A binder for this site on the single-stranded DNA-binding protein of Bartonella has a mixed chemical problem to solve. It must supply backbone hydrogen bonds to a strand edge, cover hydrophobic side chains on the strands and a nearby helix, and accommodate the charges around them. Every structure here is predicted, and every verdict on binding is computed from such a structure rather than measured.

Target sequence: MLNKVTLIGYLGADPEGKMMPSGAEIVNFQLATSQSYTDKETHQKIKKTEWHSVVIFNPQLAKIALQYLNKGSKIYLEGQLQTRKWQDKKGQDHSTTEIILPQYKSK

Starting minibinder, 88 residues: SEEELEKEFKKVLKEDVKELKEMVKKGEDDEKIAKEIRKILEKLRKILRKNNNEDESLDEFFRIILSRYGILMAKDSNVILVLFPESN

Predicted structure:
Amino acid sequence: MLNKVTLIGYLGADPEGKMMPSGAEIVNFQLATSQSYTDKETHQKIKKTEWHSVVIFNPQLAKIALQYLNKGSKIYLEGQLQTRKWQDKKGQDHSTTEIILPQYKSK
Amino acid sequence: SEEELEKEFKKVLKEDVKELKEMVKKGEDDEKIAKEIRKILEKLRKILRKNNNEDESLDEFFRIILSRYGILMAKDSNVILVLFPESN
């Protein structure tokens, strides 16, 4: 099985650090990717932007990412897709798909 | 040997990463840039795997140096590579 995402894009804002209850720091940010195409009928160039939620669970990467990334950074990343389910304060179910850089245990 | 691994690592930084930064500066197509990045990452991953966690201090040294070049890399497959801007 394969779950691999590769993106080149720009950060929309500075990365944000968040402390987990375990004491581990994770980092999240939004990454913008765009594509352009020309409308065949109007000959106008159309730009579509997609926003990706990125979460770094790997603590070594998270620490370094906070030091080196900022709003407007252009980056290449490799991560994986993860969909998490959560319930809001009104009891409604939601699904959020994120691009994660997980923490793996090495042998 | 450790000396051989450092030599391979230094060569990638001085040659391949330098060329990549020139491609980015010239505004090369992102697909071309991604291809070059994948080649660089393959070389770096091989170097890190040759160490095979037998020398954790060397492994950490490589990652610190890589971060100074804007390469934020986990051993497995996770990487963030800063293309522009590099300074803050």

At the start, the binder's second strand and the loop leading into it pair with the backbone of target Lys74, Tyr76 and Glu78. From the binder's second helix, Asp30 and Arg45 form salt bridges with target Lys74 and Glu78, respectively. Binder Ser67, Leu72 and Ala74 lie against the target helix that carries Leu61 and Ile64. All edits are to the binder, and each step is made on the best design so far, called the baseline.

## Step 1: Val79Lys

Val79, in the loop before the second strand, rests against target Glu78 and hydrogen-bonds to its backbone. When introduced into this binder, Val79Lys is predicted to impair binding and is set aside. Despite its opposite charge, the lysine only grazes that glutamate. The binder shifts and its Arg45 loses the existing salt bridge, which may account for the decline.

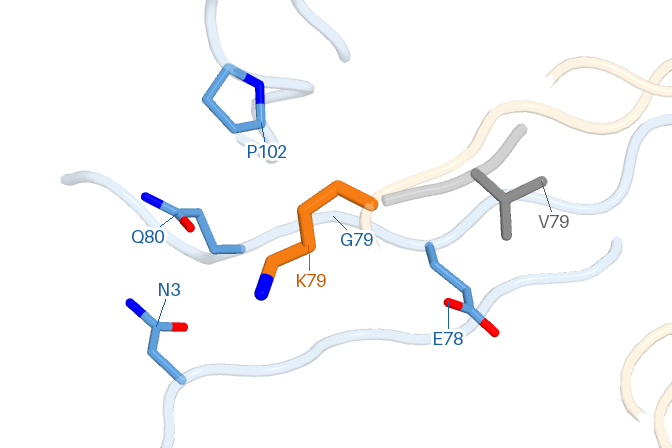
Val79Lys near target Glu78 and Pro102, with the old binder laid onto the new pose, the old side chain gray, the new one orange and target residues blue. Dashes in these pictures mark polar contacts in a single prediction; the text goes by what most predictions agree on, which may be fewer bonds.

## Step 2: Ser67Trp + Ala74Ile

Ser67, on the third helix, touches target Ile64, and loop residue Ala74 touches target Leu61. Relative to the baseline, the pair is predicted to bind worse and is dropped. The isoleucine keeps the alanine's partner, but the tryptophan finds no steady one, and a shifted pose again costs binder Arg45 its salt bridge. Added bulk at either position could be responsible.

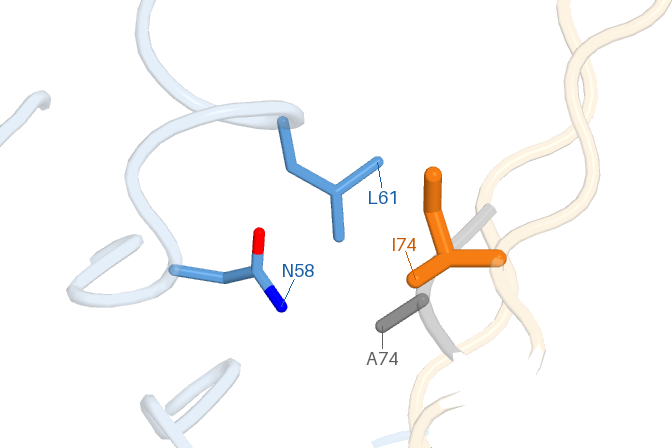
Ala74Ile beside target Asn58 and Leu61.

## Step 3: Arg63Phe + Ser67Gln

Along the third helix, Arg63 brushes target Gln60 and Ser67 meets target Ile64. Together the edits likely make a tighter binder in the prediction, and both enter the baseline. The phenylalanine remains peripheral, while the glutamine spans target Ile64 and Tyr68, and binder Leu72 also reaches that tyrosine. Broader coverage of the target helix is a plausible reason, although neither edit can be credited alone.

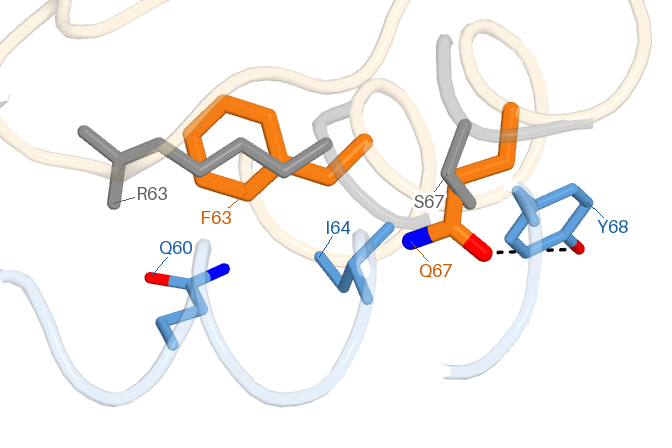
Arg63Phe and Ser67Gln with target Gln60, Ile64 and Tyr68.

## Step 4: Glu56Tyr + Leu72Asn

Glu56, on the third helix, has no steady target contact, whereas Leu72, on the first strand, nestles against target Ile64, Tyr68 and Leu69. The edited form is modelled to perform far worse than the baseline and is discarded. The new tyrosine finds no partner, and the asparagine retains only target Ile64. A polar amide should suit this oily patch poorly, but the step cannot separate the two edits.

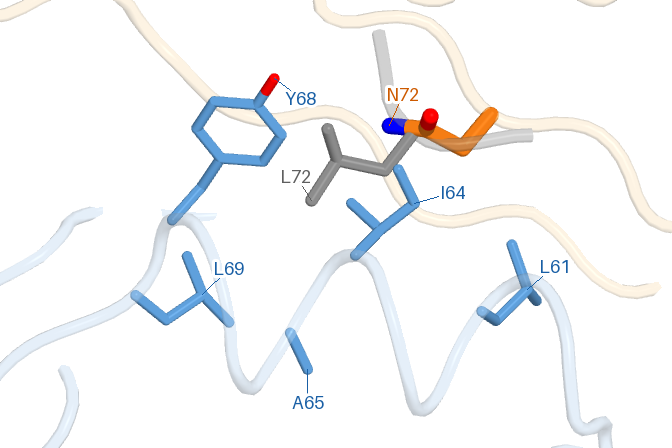
Leu72Asn facing target Ile64, Tyr68 and Leu69.

## Step 5: Ile80Val

Ile80, on the second strand, sits among target Leu61, Ile75 and Leu101. The variant's affinity is estimated to be lower than the baseline's, so isoleucine stays. The valine lies against target Tyr76 and Glu78, bonding to the latter's backbone, while binder Leu81 loses its backbone bond to target Tyr76. The strand appears to slip, perhaps because a shorter side chain anchors it less well.

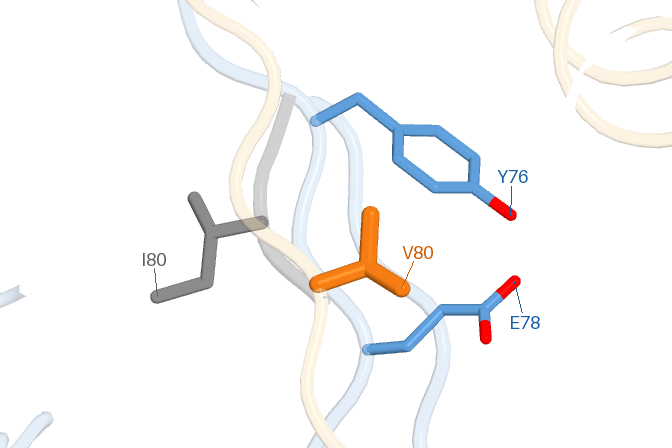
Ile80Val with target Tyr76 and Glu78, the old binder overlaid on the new pose.

## Step 6: Leu83Tyr

Further along that strand, Leu83 contacts target Ile8, Lys74 and Ile75 and bonds to the lysine's backbone. The variant complex is predicted to hold far less tightly, leaving the baseline unchanged. In a shifted pose, the tyrosine faces target Ile64, Tyr68 and Leu69, and binder Ile80 parts from target Ile75 and Leu101. The larger ring probably does not fit the leucine's place.

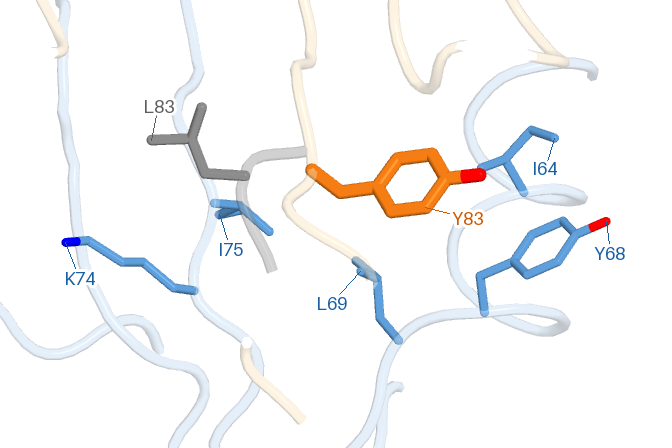
Leu83Tyr with target Ile64, Tyr68, Leu69, Lys74 and Ile75, the old binder overlaid on the new pose.

## Step 7: Asp76Ser

Loop residue Asp76 hydrogen-bonds to target Asn58 and to the backbone of target Tyr104, which it also leans on. Introducing serine is predicted to impair binding severely, and the edit is dropped. Serine keeps the bond to target Asn58 and touches target Leu61, but loses the tyrosine as the binder moves. It may be too short to bridge the two target loops.

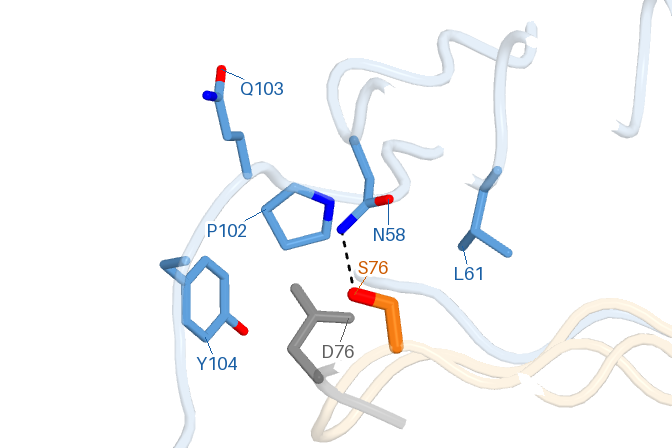
Asp76Ser among target Asn58, Leu61 and Tyr104.

## Step 8: Glu56Tyr

Glu56, which lacks a steady target contact, now changes alone. Relative to the baseline, the variant is expected to bind far worse and is rejected. The tyrosine has no steady contact either, yet the pose shifts and binder Gln67, Leu72 and Leu83 each lose a partner. Direct contacts do not explain this. The edit could account for the loss in step 4, leaving the cost of Leu72Asn unknown.

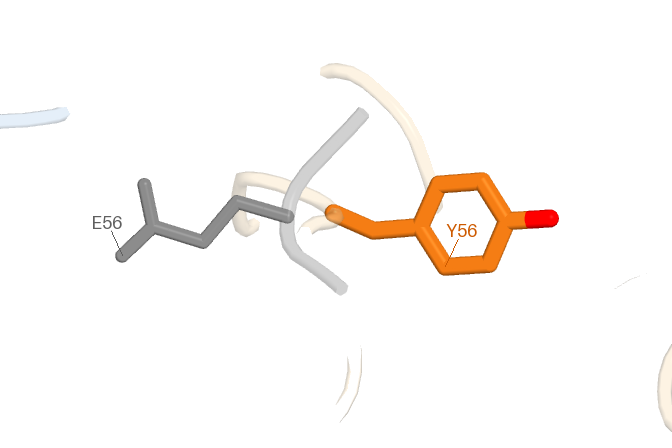
Glu56Tyr with the old binder overlaid on the new pose and no target residue near enough to draw.

## Step 9: Asp30Trp + Gln67Leu

Asp30 touches target Ile8 and pairs its charge with target Lys74, while Gln67 covers target Ile64 and Tyr68. These edits are predicted to make a much looser binder, and neither is kept. The variant cannot be placed reliably on the target, so its contacts are unknown. Trading a salt bridge for a bulky ring is one possible cause.

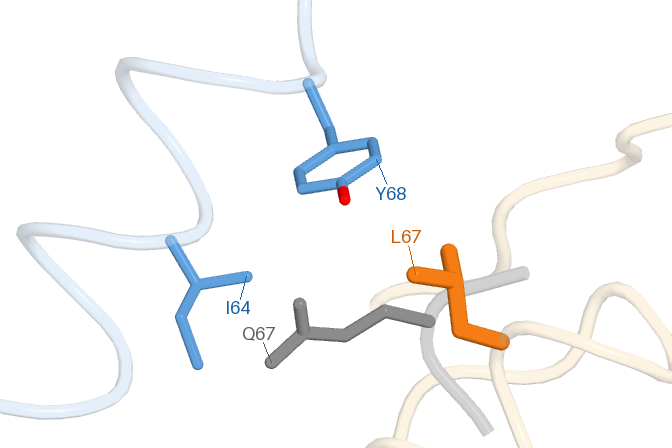
Gln67Leu with target Ile64 and Tyr68, the variant overlaid on the earlier design's pose.

## Step 10: Asp30Trp + Leu72Met

Asp30, the partner of target Lys74, now changes alongside Leu72, which covers target Ile64, Tyr68 and Leu69. This form is modelled to perform far worse than the baseline and is discarded. Again no trustworthy arrangement emerges. Suspicion falls on the shared Asp30Trp, though neither step isolates it.

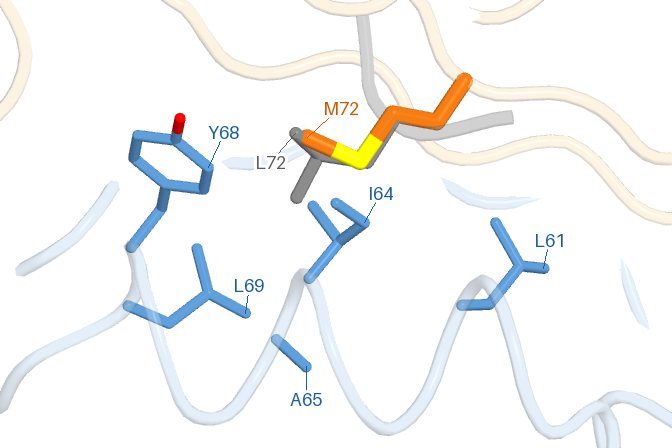
Leu72Met with target Ile64, Tyr68 and Leu69.

## Step 11: Val79Ala

In the present baseline, Val79 only skims target Leu61, Tyr76, Leu77, Glu78 and Leu101. The variant's affinity is estimated to be higher, and Val79Ala joins the baseline. The alanine settles against target Leu101, and binder Ser77 gains a hydrogen bond to the backbone of target Pro102.

The strand pairing is now offset from the starting design: binder Ile80 and Val82 bond to target Glu78 and Tyr76, roles first held by binder positions 79 and 81. A small side chain may let the loop seat more closely, which would also fit the poor result with lysine.

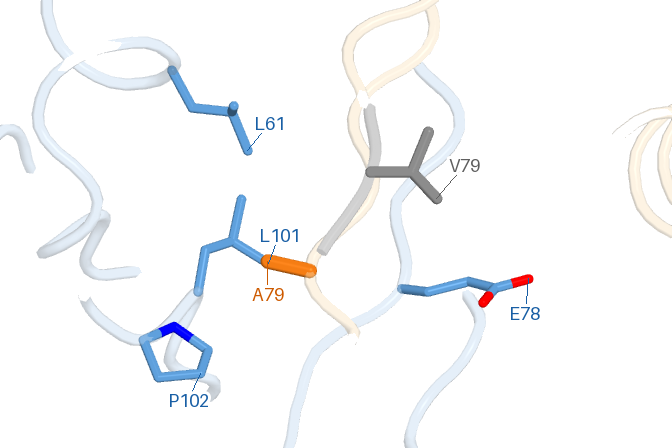
Val79Ala with target Glu78, Leu101 and Pro102, the old binder overlaid on the new pose.

## Step 12: Asp76Ser + Asn78Asp

In the new pose, Asp76 lightly touches target Tyr104 and Lys105, and Asn78 just reaches target Glu78. The variant complex is predicted to hold far less tightly than the baseline, so both edits are dropped. The serine grazes target Asn58 and Leu61, and the new aspartate meets target Pro102 and Tyr104. The altered loop seems to displace the binder, costing its Gln67 and Leu72 contacts with target Ile64 and Leu61.

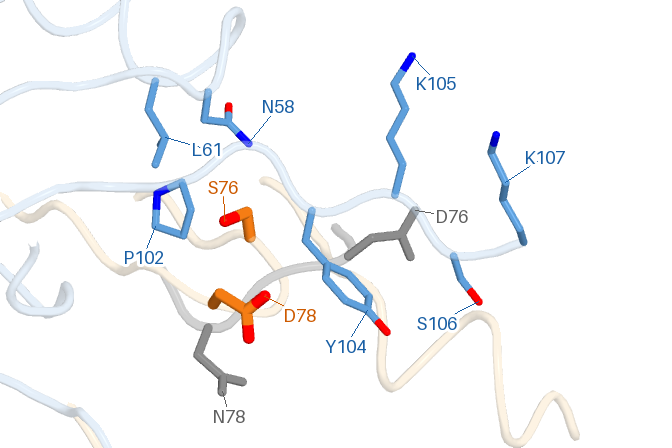
Asp76Ser and Asn78Asp with target Asn58, Leu61, Pro102 and Tyr104.

## Step 13: Phe84Leu

Phe84, on the second strand, covers target Ile8, Lys74, Ile75 and Tyr76 and bonds to the lysine's backbone. Introducing leucine is predicted to impair binding, so phenylalanine stays. That backbone bond survives, but contact with target Ile8 and Tyr76 disappears, as does the bond from binder Ser77 to target Pro102. The broad ring probably covers surface that leucine cannot span.

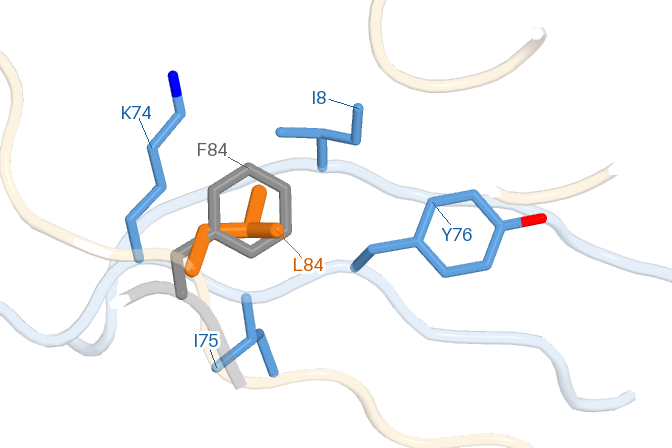
Phe84Leu with target Ile8, Lys74, Ile75 and Tyr76.

## Step 14: Lys75Val + Phe84Leu

Binder Lys75, a loop residue without a steady partner, changes together with Phe84, which lies across the target strands. Relative to the baseline, the pair is expected to bind worse and is set aside. The valine only brushes target Leu61, and the leucine again misses target Ile8 and Tyr76. The loop edit apparently does not make up for the lost ring.

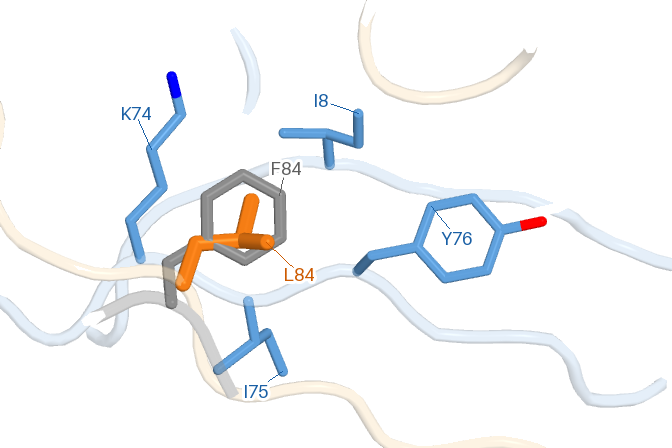
Phe84Leu in the double variant, beside target Ile8, Lys74, Ile75 and Tyr76.

## Step 15: Ile80Val

Ile80 now lies against target Tyr76 and Glu78 and bonds to the glutamate's backbone. In this setting, Ile80Val is predicted to make a much looser binder and is rejected. Valine keeps the same partners, so the contacts do not explain the large loss. Isoleucine's extra carbon may simply give fuller packing in both poses.

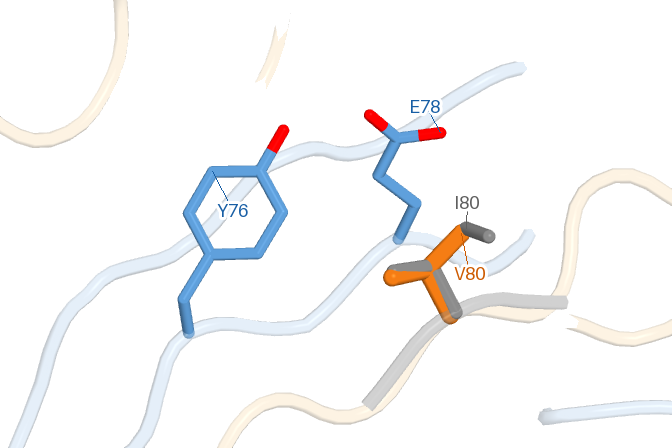
Ile80Val against target Tyr76 and Glu78.

## Step 16: Ser77Gly + Asn78Asp

Ser77 rests on target Pro102 and Tyr104 and bonds to the proline's backbone, while Asn78 skims target Glu78. The edited form is modelled to perform worse than the baseline and is not kept. The glycine retains only a faint touch on target Tyr104, though the aspartate packs against and hydrogen-bonds to that residue. Losing the serine's bond or loosening the loop may outweigh this gain, but the added charge could also contribute.

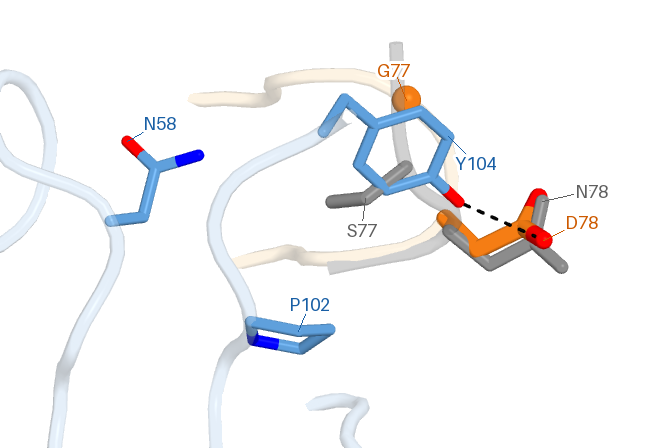
Ser77Gly and Asn78Asp with target Asn58, Pro102 and Tyr104.

## Step 17: Asp76Ser

Asp76, in only light contact with target Tyr104 and Lys105, changes alone. The variant's affinity is estimated to be far lower than the baseline's, so aspartate stays. The serine grazes target Asn58 and Leu61, the pose shifts, and binder Arg45 loses its salt bridge. This edit could therefore explain step 12 by itself. The aspartate's sparse contacts do not account for its value here, which may lie in its charge or in shaping the loop.

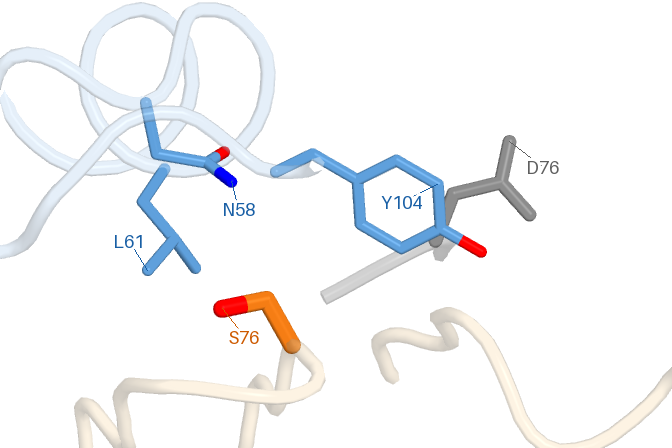
Asp76Ser with target Asn58, Leu61 and Tyr104, the old binder overlaid on the new pose.

## The resulting design and what the target wants

The best design is that of step 11, carrying Arg63Phe + Ser67Gln + Val79Ala, and it is predicted to bind far better than the start.

Final sequence: SEEELEKEFKKVLKEDVKELKEMVKKGEDDEKIAKEIRKILEKLRKILRKNNNEDESLDEFFFIILQRYGILMAKDSNAILVLFPESN

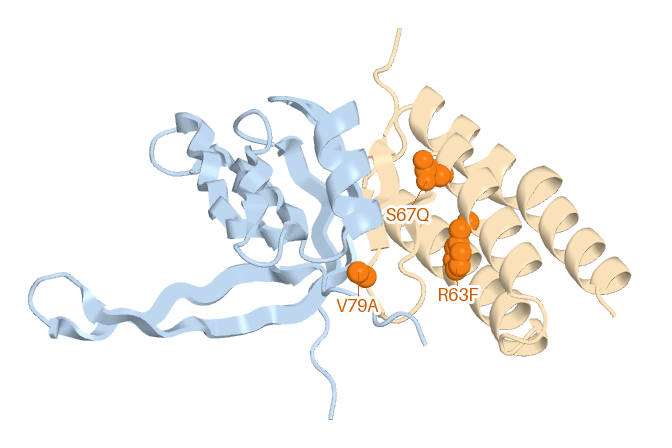
The whole final complex, with the target pale blue, the binder pale orange and side chains that differ from the start as orange spheres.

The predictions favor a binder strand that pairs with the backbone of target Lys74, Tyr76 and Glu78 through binder positions 84, 82 and 80, with closely fitted hydrophobic side chains. They prefer isoleucine to valine at 80, leucine to tyrosine at 83 and phenylalanine to leucine at 84. In the preceding loop they favor a small alanine at 79 against target Leu101, aspartate at 76 and, less certainly, a hydrogen-bonding serine at 77.

Around this strand, the favored design covers the target helix with its Leu72, Leu81, Leu83 and Gln67, the last supported only in combination with binder Phe63. Binder Ile37 lies on target Tyr76, and binder Asp30 and Arg45 complement the charges of target Lys74 and Glu78.

The predictions argue against lysine at binder position 79, serine at 76 and tyrosine at 56, even though that last position makes no steady target contact. Tryptophan at 30 or 67 also looks unpromising, though each appears only alongside another edit.